The target is CcmA, a cell shape determination protein from Gammaproteobacteria, possibly represented here by a single domain. Its site combines methionines and glycines with polar side chains and accessible backbone groups.

The target sequence is: MSIEHGKIEGDIEITSEFKMHGMFTGNVTVKQGGHLILHGMAAKSLTVEPGAVVEVPGMVTGNVVNNGGTLHIAGTVSGQVIENSGETNISENAALG

The starting binder, an 87-residue helical miniprotein, is: DEEEEARRLFRRSARLLRRLARKRGADESVVELLIEIFRESAGNRKVVLNFGAFIYYYILTGKLGDGKHEEITARFLKELAEEEAAQ

Here is the predicted structure of the unmutated complex.
């Protein structure tokens, strides 16, 4: 389990359990085996691949693309939520741009 | 129209947040970065308010936040309303 409160610069691929309270400045891809809980912020796009689990109580400024994982959005997405494949749940209280 | 109202809300929110950052000694460069990131989304009122509350939380705590801070969102909305009445 990784827990981050700071800023992570550049694009990142997540393949394990990761709790983010800080900011991703680049694009984030969550791959098979990855479980991201984004309490903080992603300044660009977030992509969910098959076998990944992603929860967004925080915010994503770019697009959120589900290509086959499990995605739950409770916070804010300024871009589009693109549901190519997988399961996507969007809370009643979510803010979509 | 609603997009124009949202853009006005964004500008007023940004003005308040900058003032609060100075008053509380928050890292103004981080606040400016966050405001700049959200400028592209200023045409949607709900997104503007949520992003404003997110930045407000950062100013109060130094943390980039948790999207479920209902109490903080209510405080931000109250401060925003008070700022508008004072202008």
């Amino acid at each position: 389990m990784s827990i981050e409160h700071g800023k992570i610069e550049g694009d990142i691929e997540i393949t394990s359990e990761f709790k983010m309270h800080g900011m991703f400045t680049g694009n984030v891809t969550v791959k098979q085996g990855g479980h991201l809980i984004l309490h903080g912020m992603a300044a660009k796009s977030l992509t969910v691949e098959p076998g990944a689990v992603v929860e967004v109580p925080g915010m994503v400024t770019g697009n959120v693309v589900n290509n086959g994982g499990t995605l739950h959005i409770a916070g804010t997405v300024s871009g589009q939520v693109i549901e190519n494949s997988g399961e996507t749940n969007i809370s009643e209280n979510a803010a979509l741009g | 129209d609603e997009e124009e109202e949202a853009r006005r809300l964004f500008r007023r929110s940004a003005r308040l947040l900058r003032r609060l950052a100075r008053k509380r000694g928050a890292d103004e460069s981080v606040v400016e970065l966050l405001i700049e990131i959200f400028r592209e989304s200023a045409g949607n009122r709900k997104v503007v308010l949520n992003f404003g509350a997110f930045i407000y939380y950062y100013i109060l705590t130094g943390k980039l936040g948790d999207g479920k801070h209902e109490e903080i969102t209510a405080r931000f909305l109250k401060e925003l309303a008070e700022e508008e009445a004072a202008q």

At the outset, binder Leu34, Ile37, Phe38, Phe51 and Phe54 cover a patch around target Met41 and Met59, while binder Val47 and Asn50 meet target Thr76. All structures and binding changes here are computed predictions, not laboratory measurements. Each design modifies the working design, the best binder so far, and is compared with it.

We begin with Asn50Ser in helix 3, which leaves predicted affinity about the same and is not kept. Serine preserves the hydrogen bond to target Thr76 and also rests against it, so either small polar residue seems adequate.

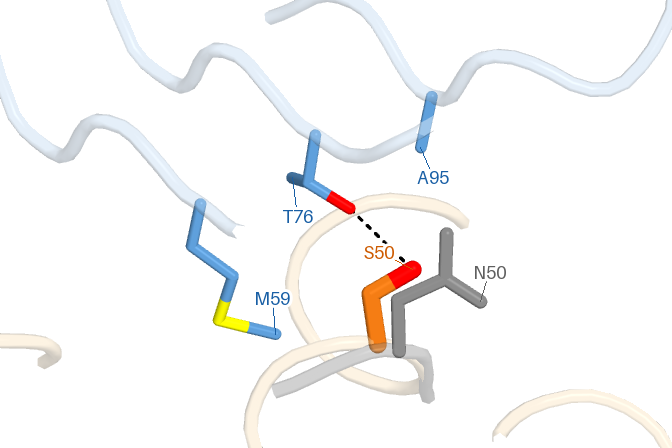
Asn50Ser near target Met59, Thr76 and Ala95, with the old side chain gray, the new one orange and target residues blue. Here and below, any dashes link polar atoms that lie close in one sampled model; the text goes by what most predictions agree on, which may be fewer bonds.

Ile37Ala, Phe54Tyr and Asp66Phe together come out behind in the prediction and are dropped. Originally, binder Ile37 and Phe54 both touch target Met41, and binder Asp66 hydrogen-bonds to target His39. The variant cannot be placed reliably on the target, so we cannot trace the loss to any one substitution.

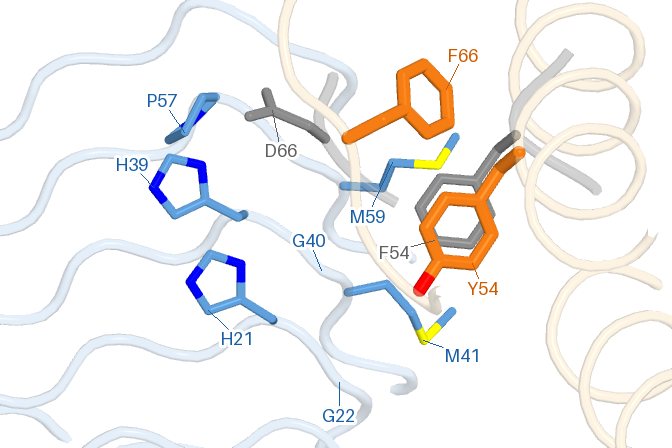
Phe54Tyr and Asp66Phe, with target residues including His39, Met41 and Met59.

Gly43His, in the loop before helix 3, is predicted to stabilize the complex and enters the working design. Glycine makes no steady contact, and histidine only grazes target Ser78 and Gly97. The benefit may be indirect: binder Asn44 gains a hydrogen bond to the backbone of target Leu96, while binder Leu33 and Phe38 reach target Met23 and Thr61, respectively.

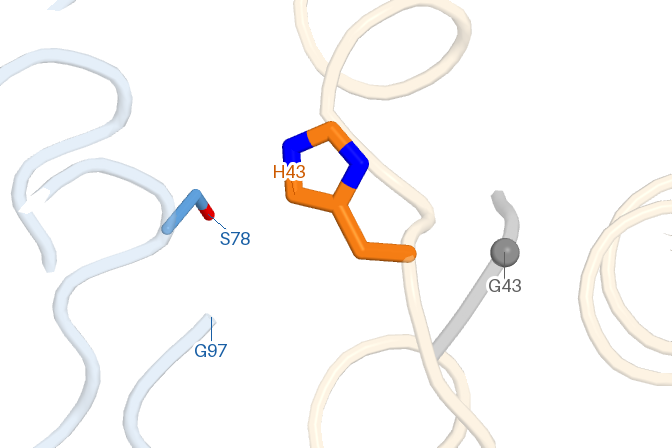
Gly43His beside target Ser78 and Gly97.

With Leu64Ser, predicted affinity is far lower, and the leucine stays. This loop residue lies against target Gly22 and Met23, whereas serine hydrogen-bonds to the backbone of target His21. Binder Phe38 also loses its packing on target Met41, Met59 and Thr61, suggesting that the leucine helps seat the wider hydrophobic interface.

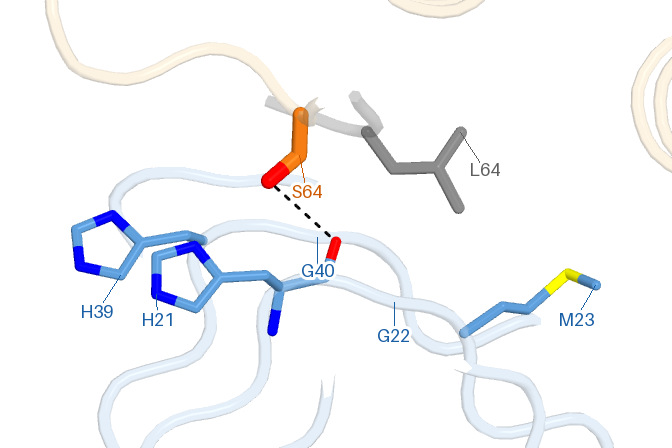
Leu64Ser near target His21, Gly22 and Met23.

The design combining Phe38Gln, Val47Gln and Asp66Ser underperforms badly in silico and is set aside. Neither glutamine makes steady contact, so position 38 gives up target Met41, Met59 and Thr61, and position 47 gives up target Thr76. Position 66 is marginal before and after. Lost nonpolar packing is a plausible cause, though no substitution is isolated.

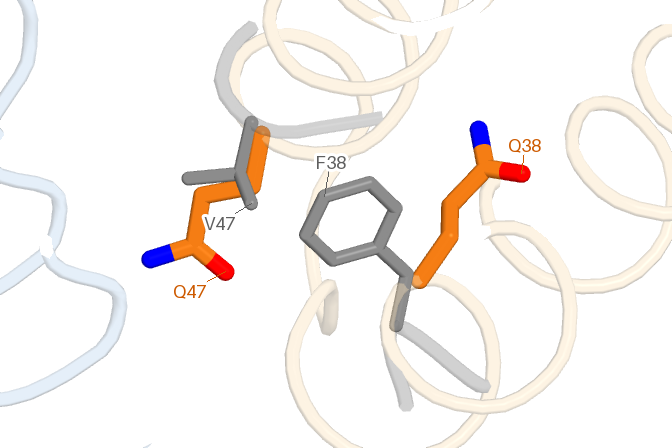
Val47Gln and Phe38Gln, with the old binder laid onto the new pose and no target residue close enough to draw.

His69Gln, in helix 4, is computed to be roughly neutral, and the working design is unchanged. Histidine brushes target Pro57, and glutamine brushes both that residue and target Met59. Binder Glu70 gains a hydrogen bond to target Asn93 without evident benefit.

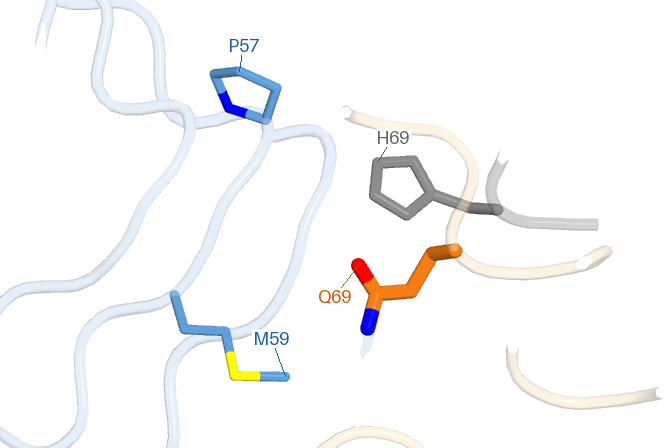
His69Gln near target Pro57 and Met59.

Glu3Leu, Leu33Glu and His69Gln jointly outperform the working design in silico, and all are carried forward. Position 33, in helix 2, trades packing on target Met23 for a salt bridge with target Lys7. Neither Leu3 nor Gln69 of the binder makes steady contact in this model. The charge pair is the likeliest explanation, but it is not tested alone.

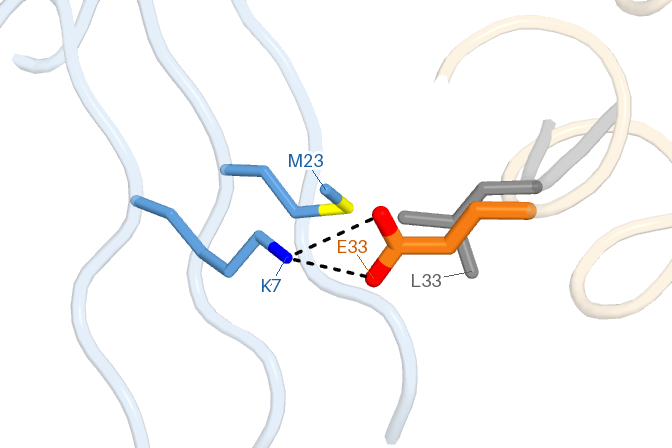
Leu33Glu with target Lys7 and Met23.

Val30Arg, also in helix 2, gives higher predicted affinity and is retained. Valine has no steady partner, while arginine puts a positive charge near target Lys7, which would ordinarily repel it. Binder His43 also loses a hydrogen bond to the backbone of target Ser78. The contacts do not explain this gain.

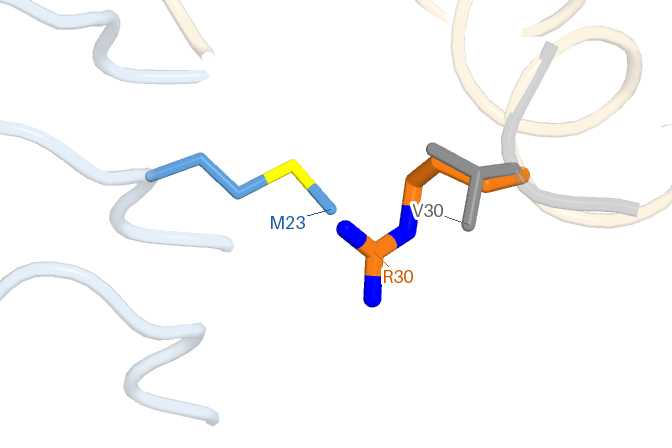
Val30Arg with target Met23.

Next, Phe51Gln with Ile72Arg comes out ahead in the prediction and becomes the working design. In helix 3, phenylalanine covers target Met59, Thr61 and Ser78, whereas glutamine keeps only the methionine. Position 72 has no steady contact either way. Binder Leu34 and Ile37 now pack against target Met41, and the isoleucine also reaches target Met23. Helix 2 may therefore sit better, although some hydrogen bonds are lost and neither substitution can claim the credit alone.

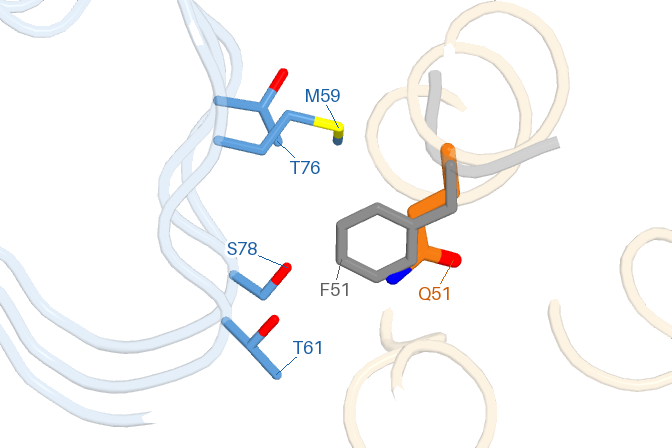
Phe51Gln among target Met59, Thr61, Thr76 and Ser78.

Arg30Val and Glu33Leu, which restore the starting residues, are predicted to destabilize the complex severely and are discarded. They remove both charged side chains near target Lys7, including its salt-bridge partner. No dependable binding pose emerges, so the replacement contacts are unknown.

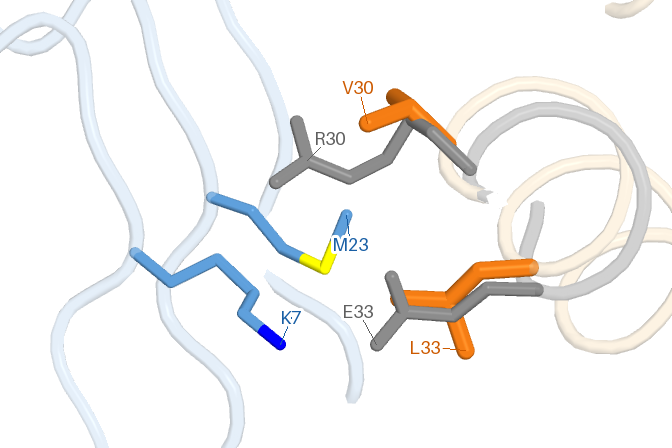
Glu33Leu and Arg30Val with target Lys7 and Met23.

Pairing Ile37Gln with Phe54Tyr is computed to be strongly unfavorable, and neither is kept. Isoleucine packs against target Met23, Met41 and Ala43, while glutamine makes only glancing contacts. Tyrosine keeps target Gly40 and Met59 and hydrogen-bonds to the glycine backbone, but loses target Met41, as does binder Leu34. The methionine's flexible, nonpolar side chain probably prefers hydrocarbon neighbors.

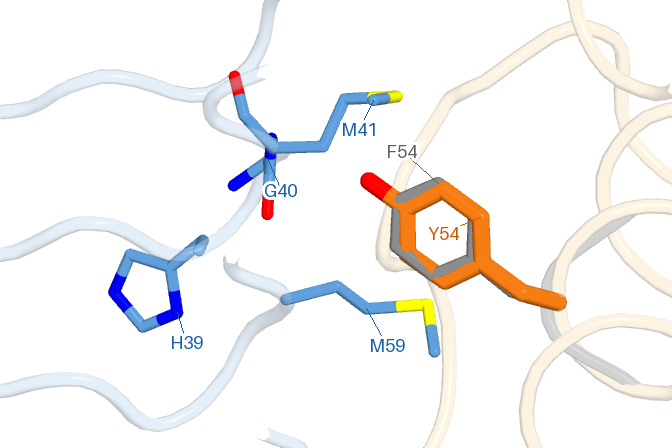
Phe54Tyr near target His39, Gly40, Met41 and Met59.

For Asp1Ser with Glu70Ala, predicted affinity is lower, so the working design stands. Position 1 has no steady contact in either form. Alanine cannot reproduce the glutamate's hydrogen bond and packing with target Asn93, and binder Gln69 loses the hydrogen bonds it now makes to the backbone of target Gly75 and Asn93. Disruption of this helix 4 network is the likely cost.

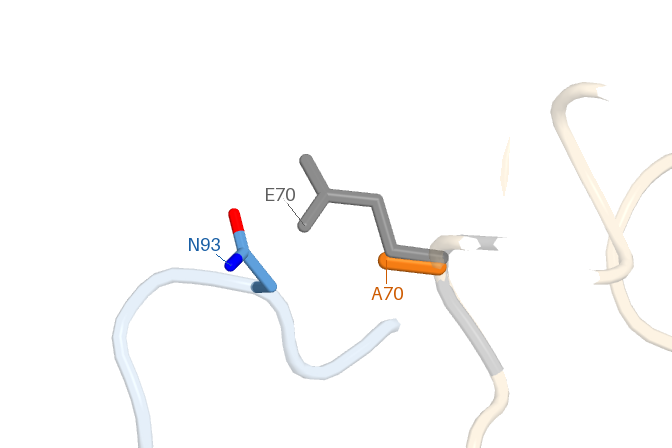
Glu70Ala beside target Asn93.

Asn44Met and Gln51Met together fall far behind in the prediction and are not adopted. At loop position 44, a hydrogen bond to the backbone of target Leu96 gives way to packing on target Gly97. Position 51 still touches target Met59, but helix 2 loses contacts with target Met23 and Met41. The missing backbone bond may matter, though either methionine could be responsible.

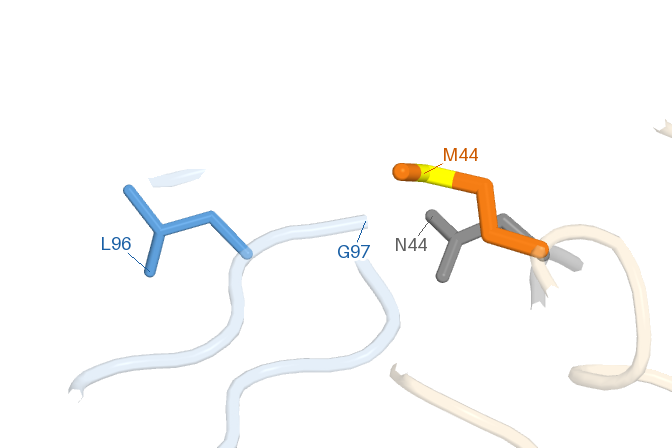
Asn44Met beside target Leu96 and Gly97.

Gln51Asn with Glu70Asp shortens both side chains and underperforms in silico, so the longer ones remain. Aspartate preserves the contacts with target Asn93, but asparagine only skims target Met59, and binder Ile37 loses target Met23. We can tentatively infer that reach matters at position 51.

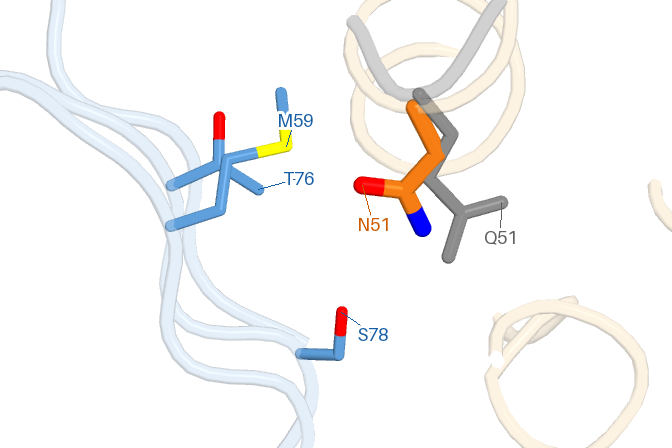
Gln51Asn near target Met59, Thr76 and Ser78.

Arg30Val with Ser41Phe, both in helix 2, lowers predicted affinity and is not carried forward. Valine again has no steady contact, while phenylalanine packs against target Thr61 and Ser78, which serine only brushes. Since arginine earlier outperformed valine on its own, the reversion could account for the loss, leaving the phenylalanine's effect unresolved.

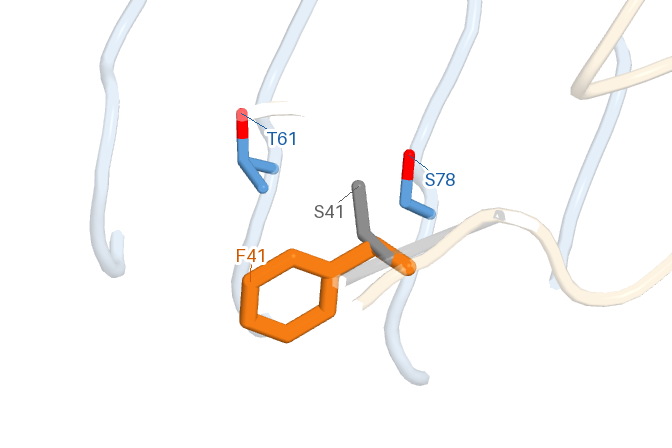
Ser41Phe beside target Thr61 and Ser78.

Lys46Arg with Phe54Ile, both in helix 3, is computed to be unfavorable and is dropped. Arginine keeps the lysine's contacts with target Ala94 and Ala95 and adds a hydrogen bond to the backbone of target Asn93. Isoleucine keeps target Met59 but loses target Gly40 and Met41, suggesting that it cannot span the surface covered by the flat ring.

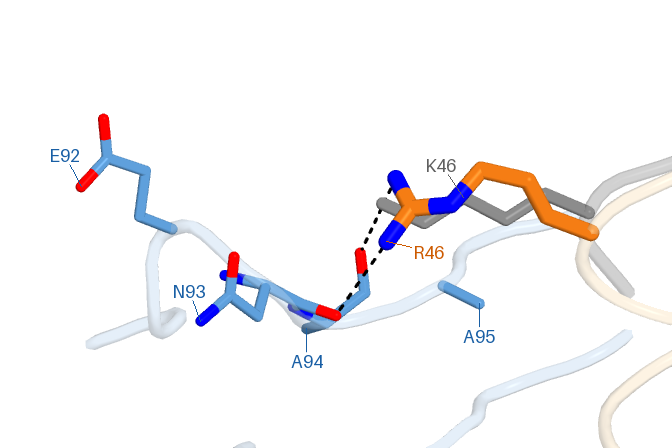
Lys46Arg near target Glu92, Asn93, Ala94 and Ala95.

The best design overall carries Glu3Leu, Val30Arg, Leu33Glu, Gly43His, Phe51Gln, His69Gln and Ile72Arg. Its interface is modelled with confidence, and its predicted affinity is far higher than that of the starting binder.

Its sequence is: DELEEARRLFRRSARLLRRLARKRGADESRVEELIEIFRESAHNRKVVLNQGAFIYYYILTGKLGDGKQEERTARFLKELAEEEAAQ

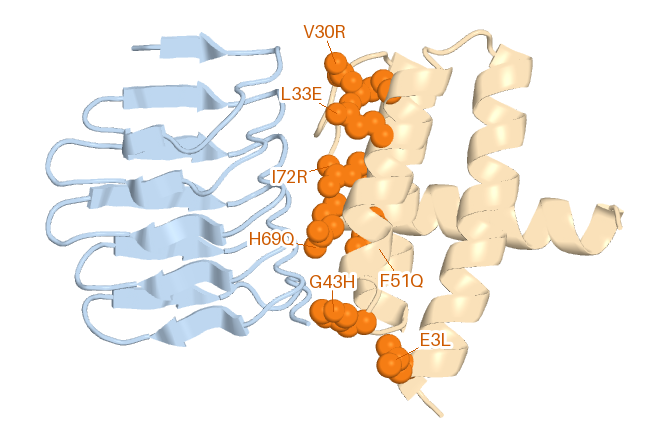
The final complex, with the target pale blue, the binder pale orange and side chains that differ from the start as orange spheres.

For this target, the predictions favor nonpolar cover over its Met23, Met41 and Met59, supplied by binder Leu34, Ile37, Phe38 and Phe54. They also favor leucine at binder position 64, against target Gly22, and the best design retains binder Val47 against target Thr76. At position 51, glutamine features in the best combination, touching target Met59.

Around this core, the predictions favor polar partners: binder Glu33 for target Lys7, binder Asn44 and Lys46 for the backbone of target Leu96 and Ala94, respectively, and binder Gln69 and Glu70 around target Gly75 and Asn93. Asparagine or serine at binder position 50 suits target Thr76. Binder His43 and Arg30 each help in isolation, the arginine for reasons that remain unclear.

The predictions argue against shrinking binder positions 37, 38, 54 and 64 or making them polar, and against removing the polar partners, although most of this evidence comes from combined substitutions. They give little reason to trade established hydrophobic packing for a new hydrogen bond.